Scientist: Which surface of the target, small ribosomal subunit protein bS6 from Actinomycetota, does this nanobody cover? Both chains are numbered sequentially, without antibody numbering.

The target is MRPYEIVVILDAHLEEAAVQAVINRTGELLSASGGQLTRADKWGKRRLAYEIDHRSEGYYLLMEVSVEPDAVSELDRSLRLTEGVVRHKIVRMPEHSGARAARPRADEPALAGPEHTE

The starting nanobody is DVQLVESGGGLVQPGGSLRLSCAYSGSISDIYIMDWYRQAPGKERELVAGISSGDFLPADSTNYADSVKGRFTISRDSAKNTVYLQMNSLKPEDTAVYYCNARFKRGGRLHSYWGQGTQVTVSS

Folding the sequences together gives this model.
Amino acid sequence: MRPYEIVVILDAHLEEAAVQAVINRTGELLSASGGQLTRADKWGKRRLAYEIDHRSEGYYLLMEVSVEPDAVSELDRSLRLTEGVVRHKIVRMPEHSGARAARPRADEPALAGPEHTE
Amino acid sequence: DVQLVESGGGLVQPGGSLRLSCAYSGSISDIYIMDWYRQAPGKERELVAGISSGDFLPADSTNYADSVKGRFTISRDSAKNTVYLQMNSLKPEDTAVYYCNARFKRGGRLHSYWGQGTQVTVSS
């Protein structure tokens, strides 16, 4: 099991129930794969650093998960198929060596394209 | 609006190889899934292999049906807007119409497009 951080940008107009459904679905997927959703942090609406799909705002959801690396592709696929999820990024967290990944800032969206951006 | 065109199907002997291509045109999101499905006569359409673009890992993420794992390889060439399915060690049970599927989100809405299919026949 490896720790991962998932940054999800949701449609800013989603109701709380839809946000919670994303969290619940992620937890169900992880349980089926022997993993665990260890933290879910509803950061809320934030202004985006740049426009995504003609949007200037998004609802940020941050999750920490423990999952086998081989199962991460299924989690990624699930998020891509979930309506209301505008962007997501899954980052492998450092092991517990005293350093943790910094919380994403509002000016660093969760997504970069397949080619290098700049 | 996205269009998909499959090619590379044909008749091949057991143990042989084929490479399928799925060329896509139109505007798709940076975050997309390209899948190969197949449907044999009288059977339901089943997922064969998928490839996800995006920035999750340095490389694309792939997945395979158990029945093809180790024999089939999915890949993409983003410069050519093409996804490939390399099929090795073909068996008669691989005989089917193979379909390319593209799914992506735009503004949070899921879009899904299918090609018309290409026939693969594995027979002695």
């Amino acid at each position: 099991m490896r720790p991962y951080e998932i940054v999800v940008i949701l449609d800013a107009h989603l109701e709380e129930a839809a946000v919670q459904a994303v969290i619940n679905r992620t937890g169900e997927l992880l349980s089926a794969s022997g993993g665990q959703l260890t933290r879910a942090d509803k950061w809320g609406k934030r202004r985006l650093a740049y426009e995504i799909d003609h949007r200037s705002e998004g609802y940020y959801l941050l999750m920490e998960v423990s999952v086998e690396p081989d199962a991460v592709s299924e989690l990624d696929r699930s998020l891509r198929l979930t309506e209301g999820v505008v962007r997501h990024k899954i980052v492998r967290m450092p092991e517990h060596s005293g350093a943790r990944a910094a919380r994403p800032r509002a000016d660093e969206p969760a997504l970069a394209g397949p080619e290098h951006t700049e | 609006d996205v269009q998909l065109v499959e090619s590379g199907g044909g008749l091949v002997q057991p143990g042989g190889s084929l490479r399928l291509s799925c060329a896509y045109s139109g505007s798709i999101s940076d975050i997309y899934i390209m899948d190969w499905y197949r449907q044999a006569p009288g059977k339901e359409r089943e997922l064969v292999a998928g490839i996800s673009s995006g920035d999750f890992l340095p490389a694309d993420s792939t997945n395979y049906a158990d029945s093809v794992k180790g024999r089939f390889t999915i890949s993409r060439d983003s410069a050519k807007n093409t996804v490939y399915l390399q099929m090795n060690s073909l068996k008669p049970e691989d005989t089917a119409v193979y379909y390319c599927n593209a799914r992506f989100k735009r503004g949070g809405r899921l879009h899904s497009y299918w090609g018309q299919g290409t026939q693969v026949t594995v027979s002695s």

Colleague: It covers a helix bearing Arg77, Arg80 and Leu81, the following loop and strand, and a separate loop bearing Asp53 and Arg55. CDR1 and CDR2 gather around the helix, while CDR3 reaches both loops. All structures and outcomes here are computed predictions, and real binding may differ.

Scientist: What is D55S+R106N+G108Y likely to do to binding?

Colleague: Likely diminish it. The binder's Asp55 and Arg106 contribute little contact, but its Gly108 in CDR3 forms a backbone hydrogen bond with target Gly84. Tyrosine may crowd that approach, though this candidate has no reliable placement to inspect.

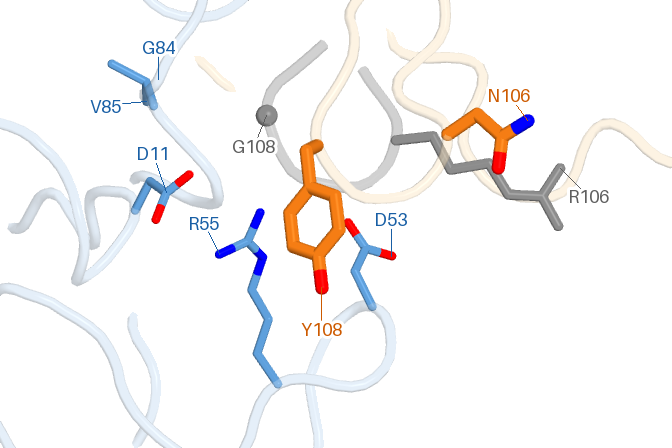
G108Y and R106N laid onto the parent's pose near target Asp53, Arg55 and Gly84, with old side chains gray, new ones orange and target residues blue. In every panel, a dashed line is a polar contact in that particular model; the discussion ignores those that don't recur across predictions.

Scientist: How does I31T+G54E+G108Y alter the way the binder recognises the target?

Colleague: Predicted recognition worsens, again without a dependable pose. Threonine shrinks CDR1's Ile31, which rests against target Arg80 and Arg87, and glutamate replaces a flexible CDR2 glycine. Tyr108 is common to both candidates, making it a suspect, but it never appears alone.

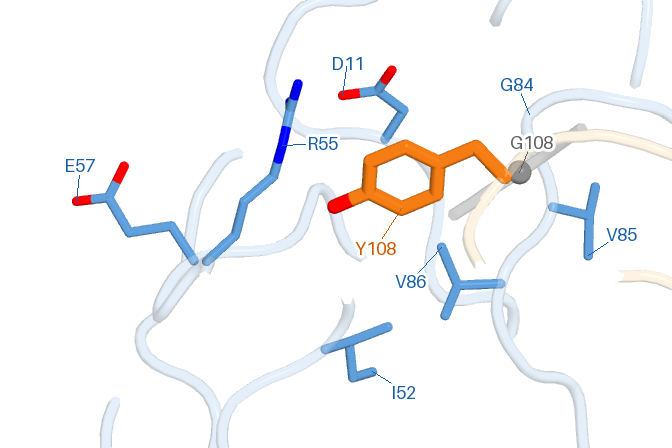
G108Y beside target Asp11, Arg55, Gly84 and Val85.

Scientist: Up, down or flat: how does Y32W+I33V+F56E affect binding?

Colleague: Sharply up, in the prediction. In CDR2, Phe56 only grazes target Ile90, whereas Glu56 forms a salt bridge with target Lys89. In CDR1, Val33 keeps isoleucine's contacts with target Arg80 and Leu81 but leaves Arg77, and Trp32, like the tyrosine, just brushes Arg80. The new charge pair is a plausible contributor, though the changes share the credit. This becomes the parent sequence, the one later candidates build on and are compared with.

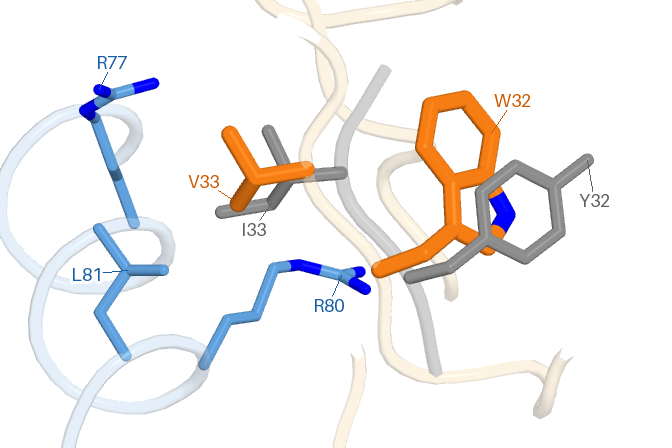
I33V and Y32W beside target Arg77, Arg80 and Leu81.

Scientist: What should V33L+G107D+G108R do to binding?

Colleague: Likely weaken it. Leu33 trades target Arg80 for Arg77. Binder Asp107 keeps the glycine's backbone bond to target Asp53, now with like charges close together, and loses the one to target Arg55. Binder Arg108 gains a salt bridge with target Asp11, but gives up the Gly84 bond and lies against the positive Arg55. The new pairing apparently cannot offset the costs.

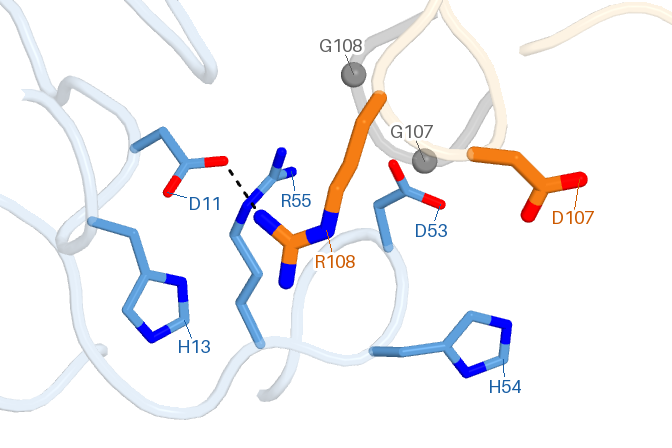
G108R and G107D near target Asp11, Asp53 and Arg55, with the old binder laid onto the new pose.

Scientist: How does recognition respond to G50R+E56Q+G107I?

Colleague: It is predicted to worsen greatly, and the placement becomes uncertain. Binder Gly50 lies near target Arg77, so arginine there could bring repulsion. Gln56 lacks the charge for the Lys89 bridge, and a branched Ile107 may strain the CDR3 backbone.

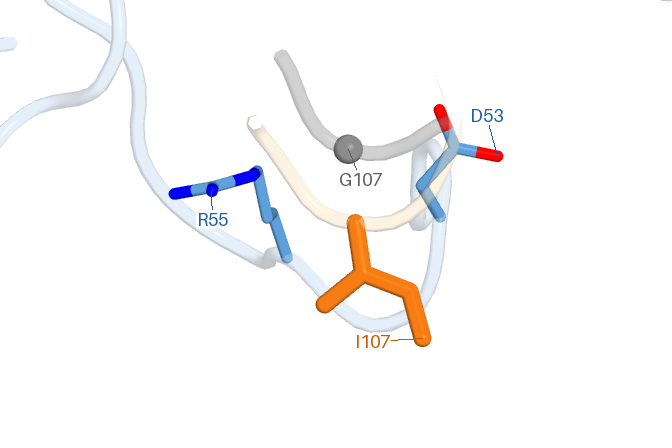
G107I laid onto the parent's pose beside target Asp53 and Arg55.

Scientist: Is binding up, down or flat with S52T+S53D?

Colleague: Up, as modelled. Both sit in CDR2 against target Arg80. Thr52 preserves the serine's packing, while binder Asp53 replaces a backbone hydrogen bond with a salt bridge, a natural match for arginine. Binder Trp32 also gains a backbone bond to Arg80, though binder Lys105 loses its bond there. Both changes join the parent sequence.

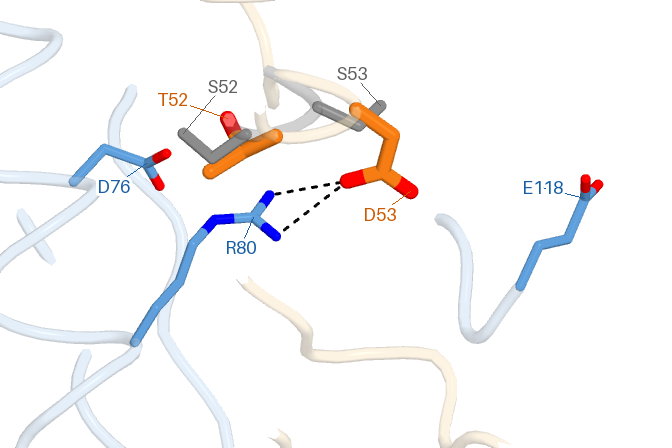
S53D and S52T beside target Asp76 and Arg80.

Scientist: What is D53G+G108A likely to do?

Colleague: Likely little to binding, so the parent sequence stays. Binder Gly53 exchanges the Arg80 salt bridge for a backbone bond. Ala108 keeps the bond to target Gly84 and adds contact with it and Asp11, while binder Gly107 loses its bond to target Arg55. Gains and losses may cancel, or each may be minor.

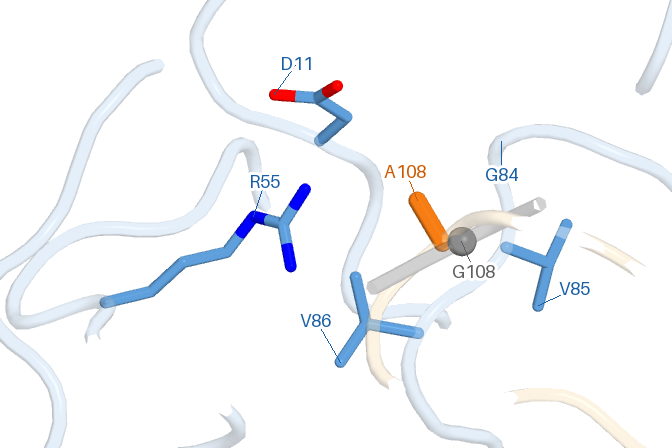
G108A beside target Asp11, Arg55 and Gly84.

Scientist: How does D30S+I31V+D55A alter recognition?

Colleague: Computed recognition is much worse. CDR1's Asp30 has a salt bridge with target Arg87 that serine cannot keep, and Val31 reaches Arg80 but no longer Arg87. Binder Ala55 drops the aspartate's bond to the backbone of target Ile90, and the Glu56 bridge to Lys89 goes too. The binder seems to lose its hold along the strand.

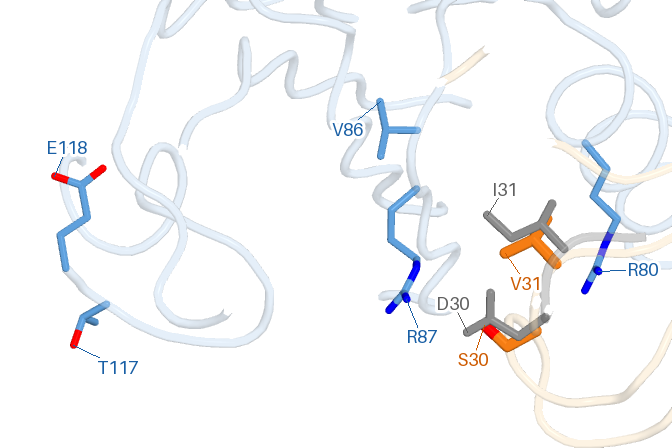
D30S and I31V near target Arg80, Val86 and Arg87.

Scientist: Up, down or flat for D35I+D55T+K105L?

Colleague: Far down by prediction, with no trustworthy pose. In the parent, CDR1's Asp35 pairs with target Arg77, and CDR3's Lys105 donates hydrogen bonds to the backbone of target Leu79, Thr82 and Val85 at the helix end. Hydrophobic side chains can do neither job. Thr55 also alters the residue bonding to Ile90, so the blame cannot be divided.

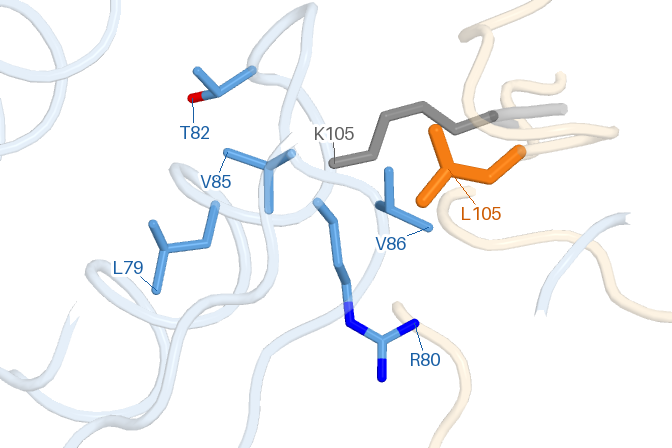
K105L laid onto the parent's pose among target Leu79, Arg80, Thr82 and Val85.

Scientist: What effect on binding is likely from D30G+G54S+G107S?

Colleague: Likely a large loss. Binder Gly30 abandons the Arg87 bridge, Ser54 lacks the glycine's backbone bond to target Arg80, and Ser107 loses the backbone bonds to target Asp53 and Arg55. The Glu56 bridge also disappears. Even small substitutions may shift a loop that binds through its backbone.

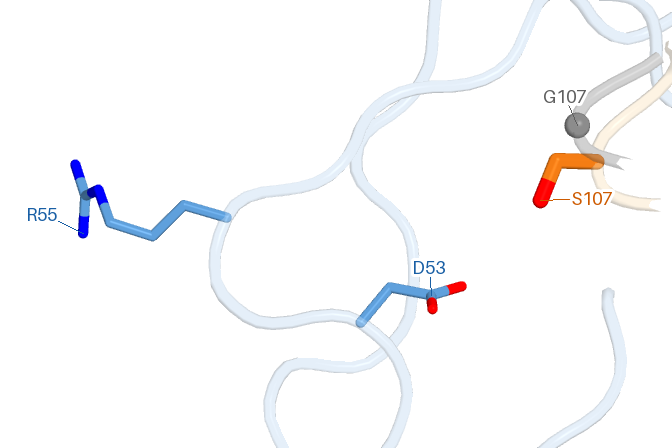
G107S beside target Asp53 and Arg55.

Scientist: What happens to recognition with D30Y+D55Y+R106Y?

Colleague: It worsens markedly in the prediction. Binder Tyr30 and Tyr55 leave target Arg87 and Ile90 for the C-terminal tail, around Gly113 to His116. Tyr106 adds contacts with target Asp53 and His54, but binder Ile31 comes away from Arg80 and Arg87. A probably flexible tail seems a poor substitute for the folded surface.

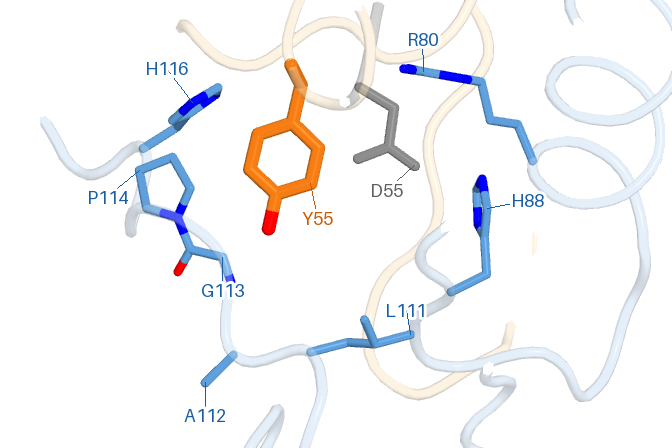
D55Y near target Gly113, Pro114 and His116.

Scientist: Does T52R+R103H+L110F send binding up, down or flat?

Colleague: Predicted binding is far down, and the pose is unresolved. Arg52 would put a positive charge against target Arg80. In CDR3, Arg103 and Leu110 both lie against target Leu81, where rings may fit poorly, even though histidine should ease the repulsion from target Arg77.

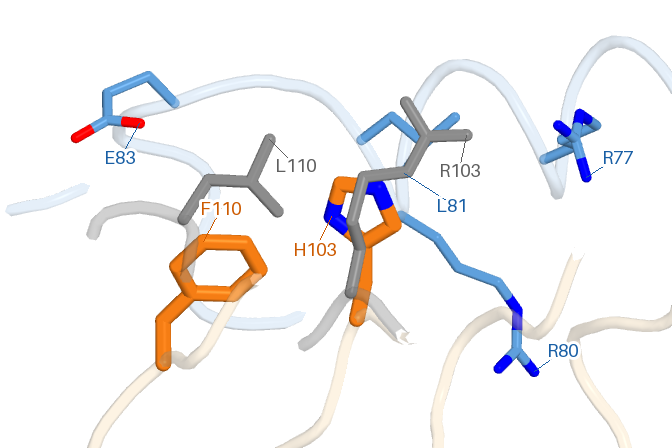
L110F and R103H laid onto the parent's pose near target Arg77, Leu81 and Glu83.

Scientist: What is G50N+T52I+L110I likely to do to binding?

Colleague: Likely reduce it greatly. Asn50 adds bulk near target Arg77, Ile52 replaces a small polar group beside Arg80, and Ile110 reshapes the contact with Leu81. Without a credible complex, the contacts cannot tell us which matters.

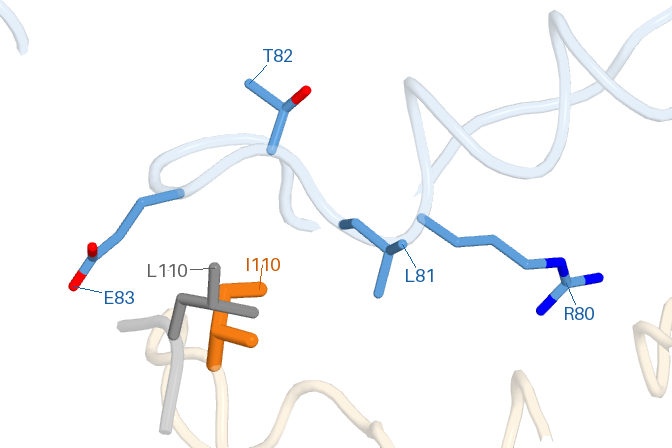
L110I beside target Arg80, Leu81 and Glu83.

Scientist: How does I31V+L110S change recognition?

Colleague: Modelled recognition is far worse, with no settled placement. Both changes trim hydrophobic side chains, Ile31 against target Arg80 and Arg87, and Leu110 against target Leu81. Serine offers a leucine little nonpolar surface, and Val31 has already lost Arg87 in another candidate, so either could contribute.

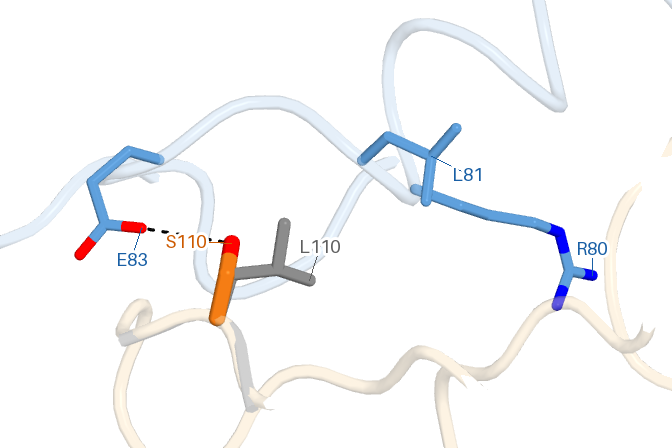
L110S beside target Arg80, Leu81 and Glu83.

Scientist: And R103N+G107D+L110V: up, down or flat?

Colleague: Up, in the prediction. Asn103 keeps the contact with target Leu81 without arginine's charge near Arg77. Binder Asp107 retains the backbone bonds to target Asp53 and Arg55 and adds a salt bridge with Arg55, despite the like charge of Asp53. That bridge is absent in the earlier candidate with Arg108, so neighbours probably matter. Val110 keeps Leu81 and the backbone bond to target Glu83, and also nestles against Glu83. All three enter the parent sequence.

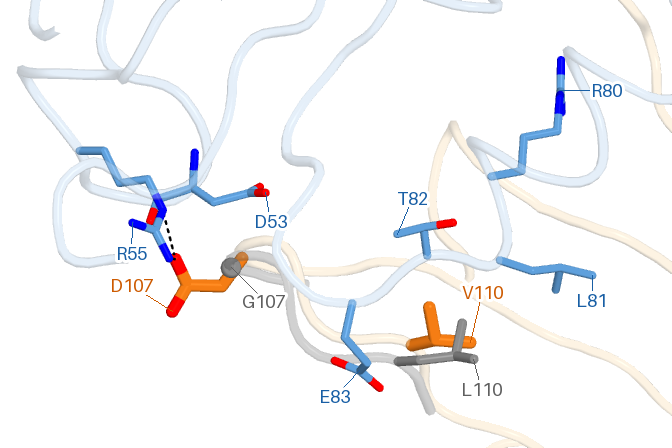
L110V and G107D near target Asp53, Arg55, Leu81 and Glu83.

Scientist: What would T52I+G108D likely do to binding?

Colleague: Likely diminish it severely, and no pose is convincing. Ile52 again removes the hydroxyl beside target Arg80. Binder Asp108 could disturb the backbone bond to target Gly84 and would put a negative charge near target Asp11. Neither change is isolated.

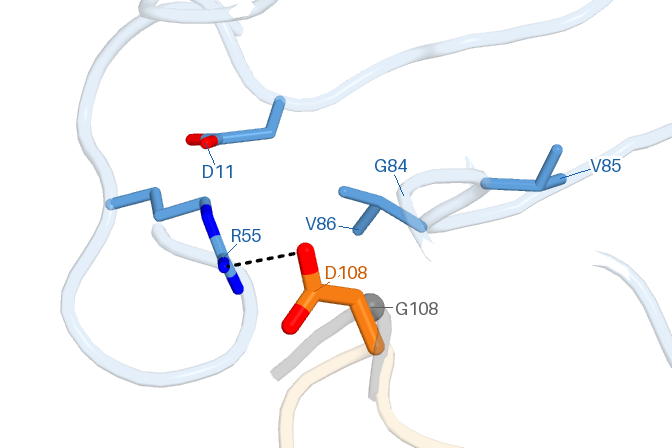
G108D near target Asp11, Arg55 and Gly84.

Scientist: How does T52Y+D55H+V110W alter recognition?

Colleague: Predicted recognition falls a long way, again with an uncertain placement. Binder Asp55 now only skims target Lys89 and Ile90, so the likelier trouble is large rings replacing compact residues, Thr52 against Arg80 and Val110 against Leu81 and Glu83.

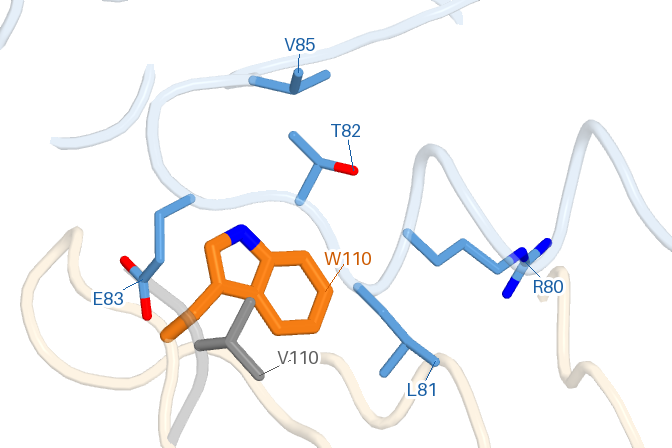
V110W laid onto the parent's pose beside target Arg80, Leu81 and Glu83.

Scientist: Which design comes out best overall?

Colleague: The one carrying Y32W+I33V+S52T+S53D+F56E+R103N+G107D+L110V. It has a confidently modelled interface and is predicted to bind far better than the start.

Its sequence is DVQLVESGGGLVQPGGSLRLSCAYSGSISDIWVMDWYRQAPGKERELVAGITDGDELPADSTNYADSVKGRFTISRDSAKNTVYLQMNSLKPEDTAVYYCNANFKRDGRVHSYWGQGTQVTVSS

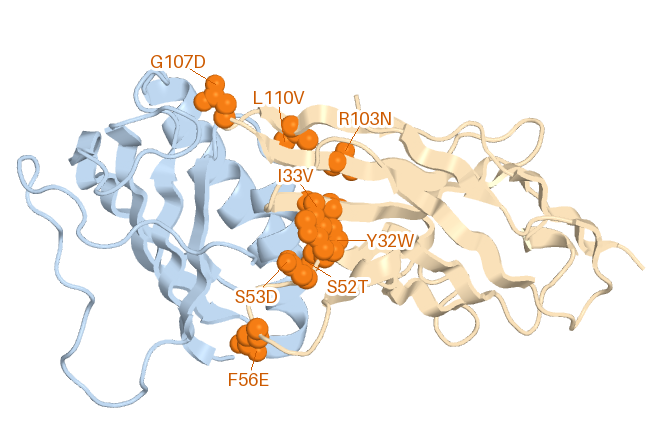
The whole final complex, with the target pale blue, the binder pale orange and side chains that differ from the start as orange spheres.

Scientist: So what does this target want from a binder?

Colleague: The predictions favor acidic partners for its arginines: binder Asp35 for Arg77, binder Asp53 for Arg80 and binder Asp107 for Arg55, although glycine at 53 is tolerated alongside Ala108. Acids at binder positions 30 and 56 also look worth keeping, though their bridges to Arg87 and Lys89 are not among the final model's main contacts. Binder Lys105 supplies a positive group for the target backbone at the helix end.

Around target Arg80 and Leu81, the predictions favor modest hydrophobic side chains, with binder Ile31, Val33 and Val110, plus a neutral Asn103. Position 52 suits serine or threonine, and 108 suits glycine or alanine, preserving the backbone bond to target Gly84. They argue against bulk at binder positions 50, 52 and 108, rings or serine at 110, positive charges facing the target's arginines, and trading strand contacts for the tail. Since the changes come in groups, each preference remains an inference.